Researcher: The surface this nanobody covers is mostly loops, with asparagines and acidic residues beside a few exposed hydrophobic side chains. It belongs to an archaeal pentapeptide repeat-containing protein.

The target sequence is: MVLSGSATDEEETPLDYSYQNKKGVLLRRGNHPRSNFKRAILDDADLTEGNFVESNFNRASMVGIDLMKSAFDGSDFRGADLRKARLNLSNFNNCQFKGADIRGIRGRYAIWQGSDWWNAKLDDDLAKALAKKWPRPKDD

The starting nanobody is: EVQLQASGGGLVQAGGSLRLSCAASRSLDDFYLVGWYRQAPGKQRELVASISLGRFKYYPDSVKGRFAISRDNAENTVYLQMNSLKPEDTAVYYCNTIDYDGNEFWGQGTQVTVSS

This is the structural model for those sequences.
Amino acid sequence: MVLSGSATDEEETPLDYSYQNKKGVLLRRGNHPRSNFKRAILDDADLTEGNFVESNFNRASMVGIDLMKSAFDGSDFRGADLRKARLNLSNFNNCQFKGADIRGIRGRYAIWQGSDWWNAKLDDDLAKALAKKWPRPKDD
Amino acid sequence: EVQLQASGGGLVQAGGSLRLSCAASRSLDDFYLVGWYRQAPGKQRELVASISLGRFKYYPDSVKGRFAISRDNAENTVYLQMNSLKPEDTAVYYCNTIDYDGNEFWGQGTQVTVSS
Repeated sequence: MVLSGSATDEEETPLDYSYQNKKGVLLRRGNHPRSNFKRAILDDADLTEGNFVESNFNRASMVGIDLMKSAFDGSDFRGADLRKARLNLSNFNNCQFKGADIRGIRGRYAIWQGSDWWNAKLDDDLAKALAKKWPRPKDD
Repeated sequence: EVQLQASGGGLVQAGGSLRLSCAASRSLDDFYLVGWYRQAPGKQRELVASISLGRFKYYPDSVKGRFAISRDNAENTVYLQMNSLKPEDTAVYYCNTIDYDGNEFWGQGTQVTVSS
């Protein structure tokens, strides 16, 4: 139980911005797991330092988005346009990337464990770096 | 440098429970990610639980509802409660942390064996 009479900073607030234009939206430090951003326009949005685990970004436009220091475990990025996104210190454990475009990202220290990053469009230098640290499983 | 000491493994019958511990040599507040991974012989290491930013938990479907991650900041210790264990959970379990500078640290593993 949280302290009596105090606001709860830990309250989860799933969002539904599916199919909406939310360019530049400010969601910094938000607690938004299981949110629906399917086909949303999130270009240049600020999702830094937030919780977005198990969220749907399928086919979202996310050009220039800032995802730094955020949790995305188990999220769907299939078909998402992530060109020029900042992904530093973001957690993409067990995410889906088939058809996503991650060219031009800044991704130092991002976690890709269990993601299918090789199914995205990506720069050759990035592919070499990811293959070294987060190799494609042999059975897939 | 960070040292992580995992313990609590052992042999248990299917349907049983175990609690793993991972003691860190530094405050857990230094890490944006703490997690538990497992590796069975001949298989890739896989995530089974994580805490991001000190509070946002994630479990893959293979263990969701059966495993619970928690932390005790006073003891610098991360726990993994494993319930309803199956033979498929047999693996070496590792704790892992990542600090805010992107440095990754791994503990020595602890063997969990689930007999049918």

Modeller: The structures are computed, and every effect on binding is a judgement drawn from a predicted interface, not a measurement. Numbering is sequential along each chain and follows no antibody scheme.

Researcher: What happens when the binder's Phe56 goes to Gly and Asp99 to Ser?

Modeller: Phe56, in CDR2, rests against target Asn31, Gly50 and Asn51, while Asp99, in CDR3, grazes target Leu89. Computed binding is about level, so the starting design stays. Gly56 only brushes Asn51, but binder Arg55 gains hydrogen bonds to the target backbone at Arg29 and Glu49, which may compensate.

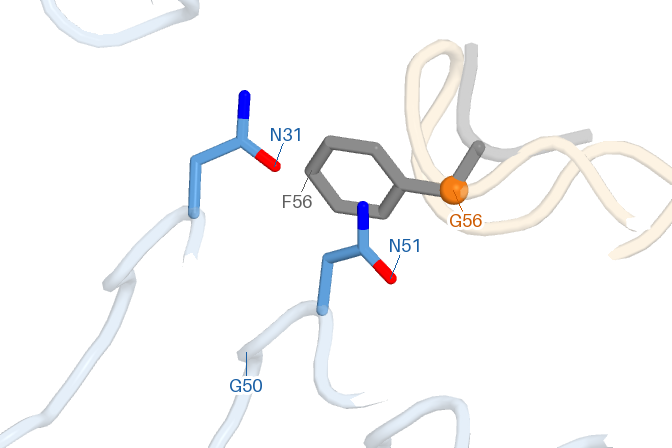
Phe56 to Gly, with the old side chain gray, the new residue orange, and target Asn31, Gly50 and Asn51 blue. Throughout, dashed lines are the polar contacts of just the one model drawn; some don't hold up in repeat predictions, and the text doesn't count them.

Researcher: And Leu53 to Ala?

Modeller: This CDR2 leucine leans on target Glu49. Predicted affinity hardly moves, and the change is not kept. Ala53 has no lasting contact, while binder Tyr32 gains a hydrogen bond to the backbone of target Ser70. The leucine's contribution seems small or replaceable.

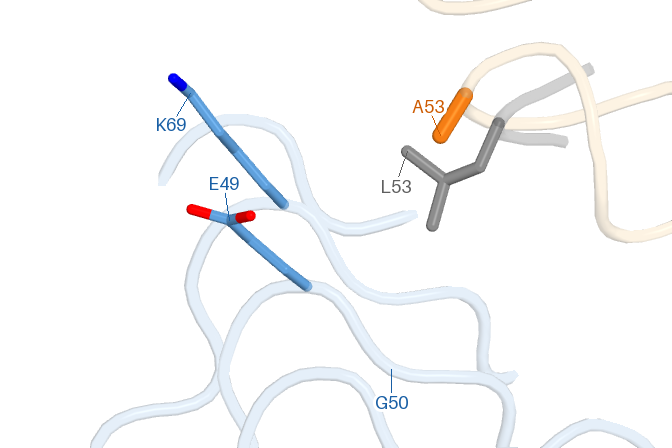
Leu53 to Ala, with target Glu49, Gly50 and Lys69.

Researcher: What about Arg55 to Phe with Ile98 to Leu?

Modeller: Arg55 in CDR2 forms a salt bridge with target Glu10, and Ile98 in CDR3 meets target Ile111. The pair is expected to reduce affinity greatly and is dropped. The binder cannot be placed reliably, so there are no contacts to show which change is responsible.

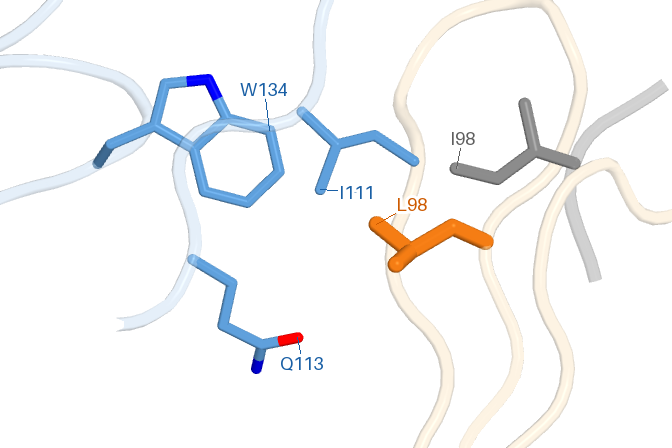
Ile98 to Leu, with target Ile111, Gln113 and Trp134.

Researcher: How does Phe56 to Ser fare alone?

Modeller: The ring again starts against target Asn31, Gly50 and Asn51. The variant is a poorer predicted binder, so Phe56 stays. Serine retains only Asn51. Lost surface contact may be the cost, though the level result with glycine suggests that the rest of the interface can sometimes make up for it.

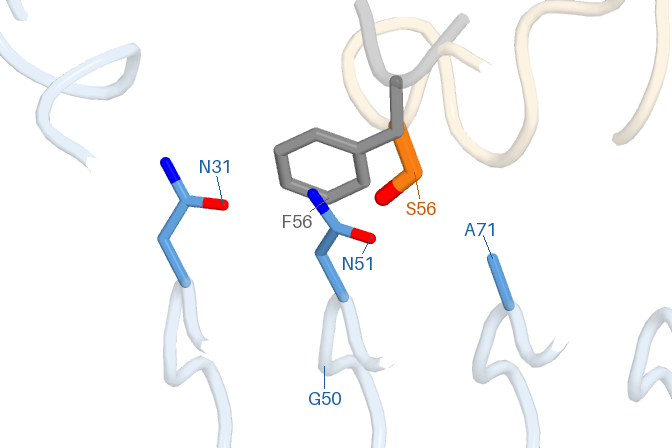
Phe56 to Ser, with target Asn31, Gly50, Asn51 and Ala71.

Researcher: What comes of Leu33 to Asn and Gly102 to Val?

Modeller: Leu33 in CDR1 touches target Ile111, and Gly102 in CDR3 skims target Leu89 and Tyr109. Computed binding goes up, and both changes enter the best design so far. Asn33 keeps the Ile111 contact and hydrogen-bonds to target Asn91. Val102 lies against Tyr109, its backbone bonding to target Lys133. Either gain could outweigh the hydrogen bond lost between binder Ser50 and target Asp73.

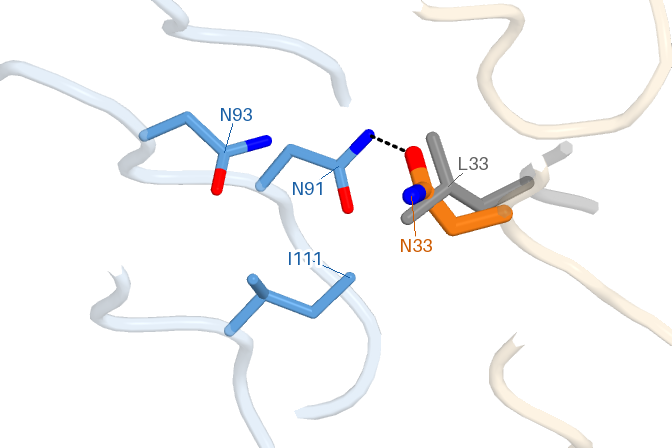
Leu33 to Asn, with target Asn91, Asn93 and Ile111.

Researcher: From there, what do Tyr58 to His and Ile98 to Phe do?

Modeller: Tyr58 in CDR2 spans target Val53, Glu54, Asp73 and Gly74, and Ile98 sits on target Ile111. This is expected to be a weaker binder and is set aside. His58 hydrogen-bonds to Glu54 but gives up Val53 and Gly74. Phe98 also reaches target Trp134, while binder Asn33 loses its bond to target Asn91. The smaller ring at 58 may cover too little, or the larger residue at 98 may disturb its neighbours.

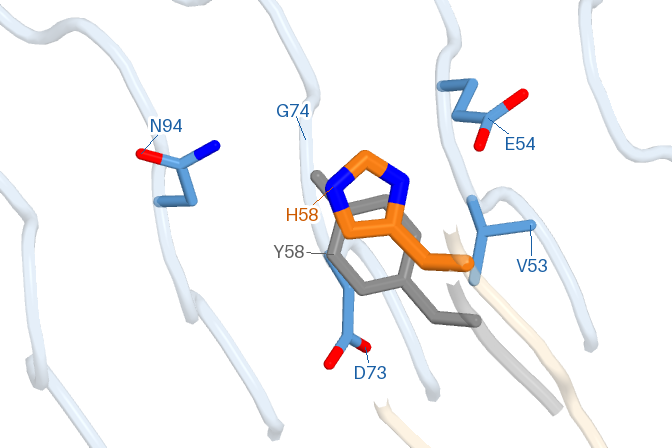
Tyr58 to His, with target Val53, Glu54, Asp73, Gly74 and Asn94.

Researcher: And Tyr32 to Asp?

Modeller: This CDR1 tyrosine contacts target Leu89 and Ile111. Expected affinity is much the same, so the change is not adopted. Asp32 keeps Ile111 and hydrogen-bonds to target Asn91, and other bonds form to target Asp73 and Gln113. Binder Asn33 and Leu47 lose packing, however, so polar gains may simply balance those losses.

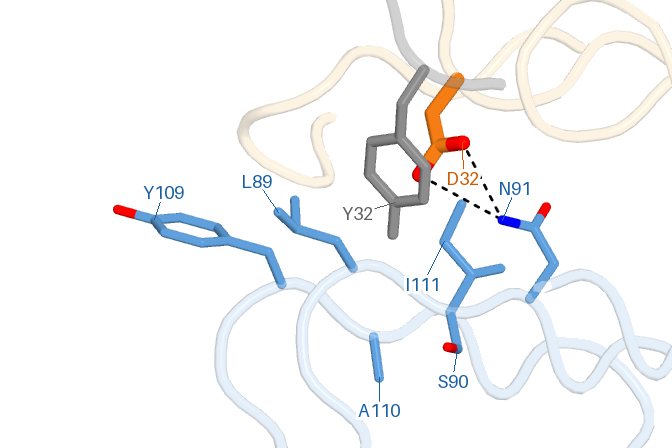
Tyr32 to Asp, with target Leu89, Asn91, Tyr109 and Ile111.

Researcher: What does Gly54 to Leu do?

Modeller: Gly54, in CDR2, has no consistent contact with the target. The change is expected to enhance affinity greatly and is carried forward. Leu54 settles against target Glu49, and binder Val102 now reaches target Trp134, although binder Ser52 loses its hydrogen bond to target Asn91. Leucine probably buries surface that glycine leaves open, since even a glutamate has a hydrocarbon stretch to lean on.

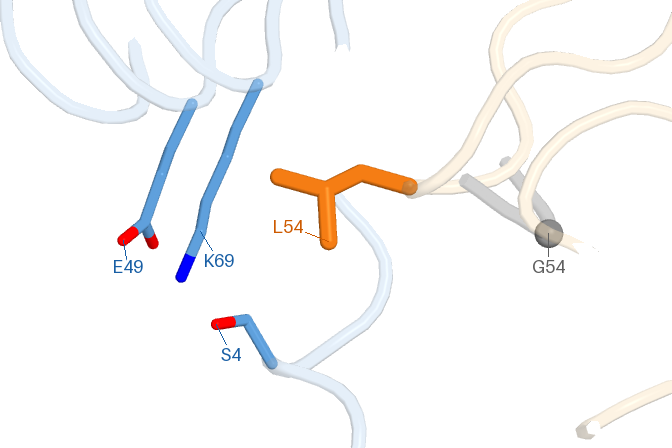
Gly54 to Leu, with the old binder laid onto the new pose beside target Ser4, Glu49 and Lys69.

Researcher: How about Asp29 to Val with Tyr58 to Phe?

Modeller: Asp29 in CDR1 holds no stable contact. Tyr58 covers target Glu54, Asp73 and Gly74 and hydrogen-bonds to target Asn94. Computed binding goes down sharply, and neither change is kept. Phe58 covers the same residues but lacks the hydroxyl for Asn94, a plausible cause. Val29 does not engage the target either, though it could affect its own loop.

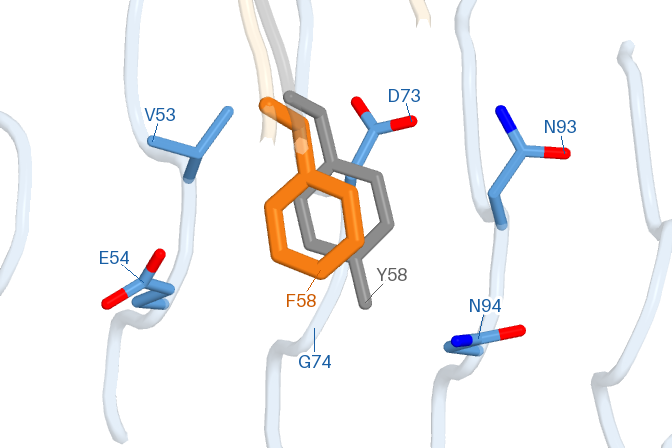
Tyr58 to Phe, with target Glu54, Asp73, Gly74 and Asn94.

Researcher: What if Phe56 goes to Tyr and Tyr100 to Phe?

Modeller: Phe56 now lies over target Gly50, Asn51 and Ala71, and Tyr100 in CDR3 meets target Leu89. The result is a better predicted binder and becomes the best design so far. Both new rings keep those partners, and binder Leu54 picks up target Leu3. The contacts offer little explanation and do not single out either change.

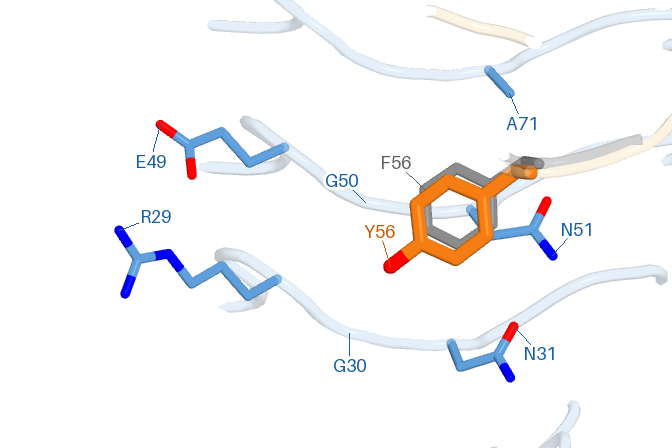
Phe56 to Tyr, with target Glu49, Gly50, Asn51 and Ala71.

Researcher: The next step pairs Tyr32 to Leu with Glu104 to Ser. What follows?

Modeller: Tyr32 touches target Leu89 and Ile111 and hydrogen-bonds to the target backbone at Tyr109 and Ile111. Glu104, in CDR3, rests on target Trp134. Together the changes are expected to enhance affinity, and both are kept. Leu32 retains only Leu89, and Ser104 has no persistent contact. Binder Asn33 and Val102 gain packing against target Asn91 and Lys133 respectively, so the smaller side chains may let their neighbours sit closer.

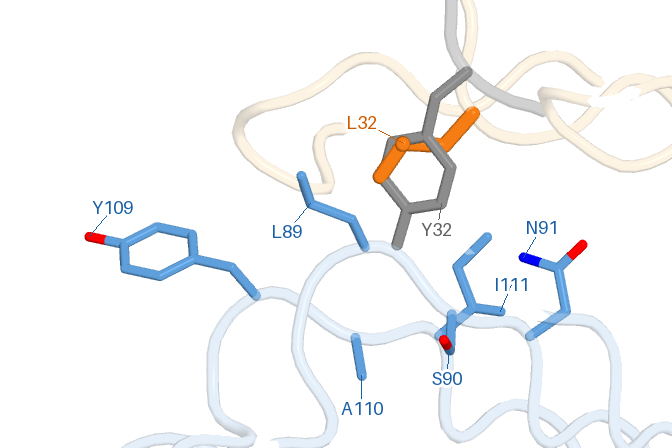
Tyr32 to Leu, with target Leu89, Asn91, Tyr109 and Ile111.

Researcher: And Ser50 to Gly with Ser52 to Tyr?

Modeller: Both CDR2 serines make only light contact, Ser50 with target Asp73 and Asn93, and Ser52 with target Ala71 and Asn91. This is expected to be a much weaker binder, so the serines stay. Gly50 loses touch, and although Tyr52 hydrogen-bonds to Asp73 and Asn93, the binder shifts and its Asn33 and Leu54 lose packing. The ring probably needs more room than this spot offers.

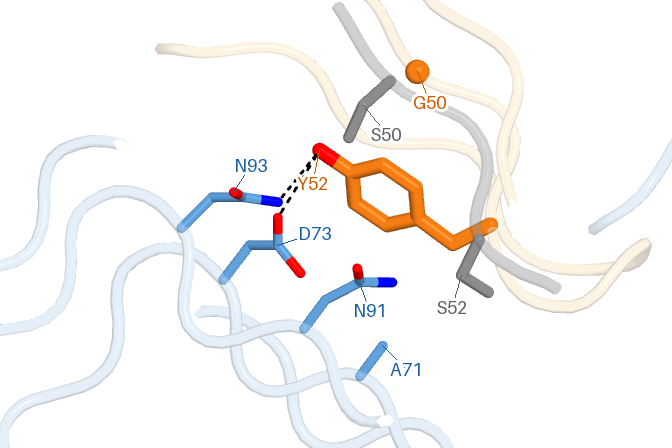
Ser52 to Tyr and Ser50 to Gly, with target Ala71, Asp73, Asn91 and Asn93.

Researcher: What does Tyr56 to Ser do in this background?

Modeller: Tyr56 contacts target Thr8, Gly50, Asn51 and Ala71 and bonds to the backbone of target Glu49. Computed binding is essentially unchanged, and tyrosine remains. Ser56 keeps just Asn51, but binder Leu54 gains a backbone hydrogen bond to target Ser6, and binder Tyr58 presses against target Asn94. That support may be why serine is tolerated here, unlike in the starting design.

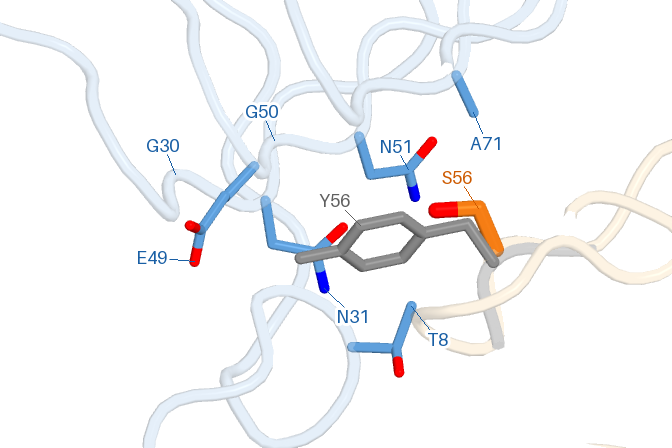
Tyr56 to Ser, with target Thr8, Glu49, Gly50, Asn51 and Ala71.

Researcher: What about Tyr58 to Ser plus Phe100 to Val?

Modeller: Tyr58 covers target Val53, Glu54, Asp73 and Gly74 and bonds to Asn94, while Phe100 now only grazes target Leu89 and Tyr109. The variant is a far poorer predicted binder and is discarded. Ser58 hydrogen-bonds to Glu54 but loses Gly74 and Asn94, and Val100 still brushes Leu89. Losing the tyrosine is the likelier cause, though it never changes alone.

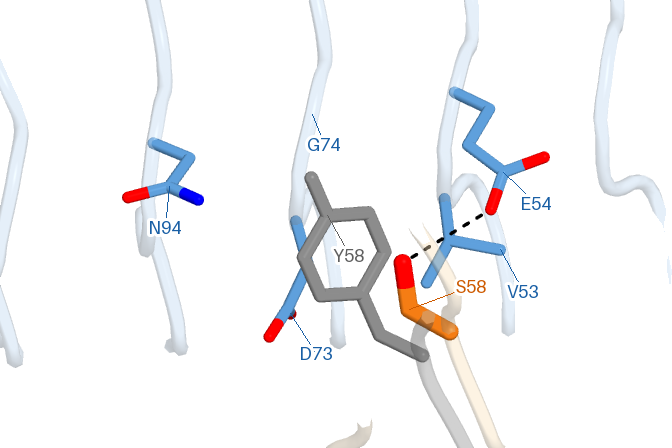
Tyr58 to Ser, with target Val53, Glu54, Asp73, Gly74 and Asn94.

Researcher: And Arg55 to Asp with Phe100 to His?

Modeller: Arg55 now bonds through its backbone to target Thr8, and Phe100 skims target Leu89 and Tyr109. Predicted affinity holds roughly steady, and neither change is taken up. Asp55 makes faint contact with Thr8, and His100 keeps the same light contacts. Tolerance of a reversed charge suggests that the arginine side chain contributes little here.

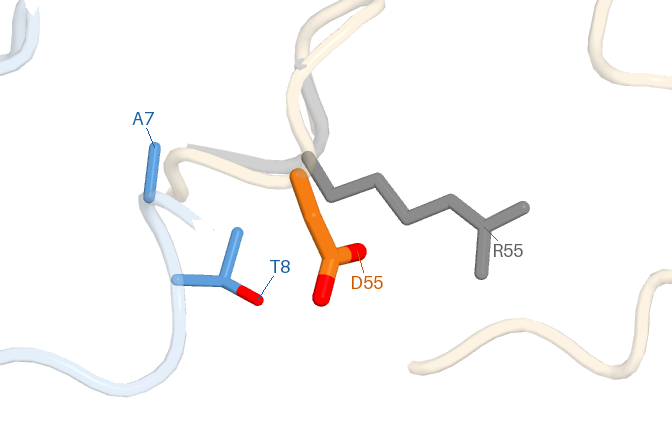
Arg55 to Asp, with target Ala7 and Thr8.

Researcher: How do Ser52 to Lys and Tyr56 to Thr fare?

Modeller: Ser52 lightly meets target Ala71 and Asn91, and Tyr56 lies across target Thr8, Gly50, Asn51 and Ala71, bonded to the Glu49 backbone. Computed binding goes down steeply, and the pair is rejected. No dependable binding arrangement emerges, so contacts cannot explain it. Since this design tolerates serine at 56, crowding by lysine at 52 is a reasonable guess.

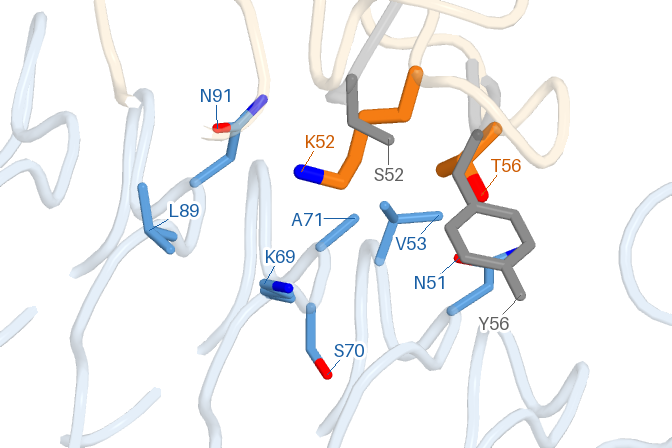
Ser52 to Lys and Tyr56 to Thr, with target Asn51, Lys69, Ala71 and Asn91.

Researcher: Which design is best overall?

Modeller: The one carrying Tyr32 to Leu, Leu33 to Asn, Gly54 to Leu, Phe56 to Tyr, Tyr100 to Phe, Gly102 to Val and Glu104 to Ser. It is expected to be a far stronger binder than the start, and its interface is confidently predicted.

Its sequence is: EVQLQASGGGLVQAGGSLRLSCAASRSLDDFLNVGWYRQAPGKQRELVASISLLRYKYYPDSVKGRFAISRDNAENTVYLQMNSLKPEDTAVYYCNTIDFDVNSFWGQGTQVTVSS

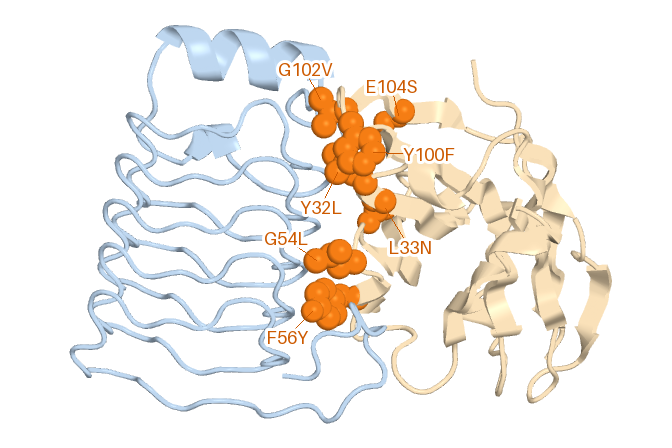
The final complex, with the target pale blue, the binder pale orange and side chains that differ from the start as orange spheres.

Researcher: So what does this target want from a binder?

Modeller: In CDR2, the predictions favor leucine at 54 against target Glu49, the only gain traced to a single change. They also favor tyrosine at 58, with its ring over target Glu54, Asp73 and Gly74 and its hydroxyl at Asn94. An aromatic residue at 56 covers target Gly50 and Asn51, though it is dispensable in some backgrounds.

Paired changes support asparagine at 33 for target Asn91, leucine at 32 for target Leu89, and a compact hydrophobic residue at 102 for target Tyr109, Lys133 and Trp134. Binder Ile98 stays on target Ile111, and the framework's Lys64 keeps a salt bridge with target Glu54.

The predictions argue against bulky residues at binder position 52 and against replacing Tyr58 or Ile98, although each warning rests on paired changes. They also disfavor adding hydrogen bonds at the price of shifting the binder off its existing packing.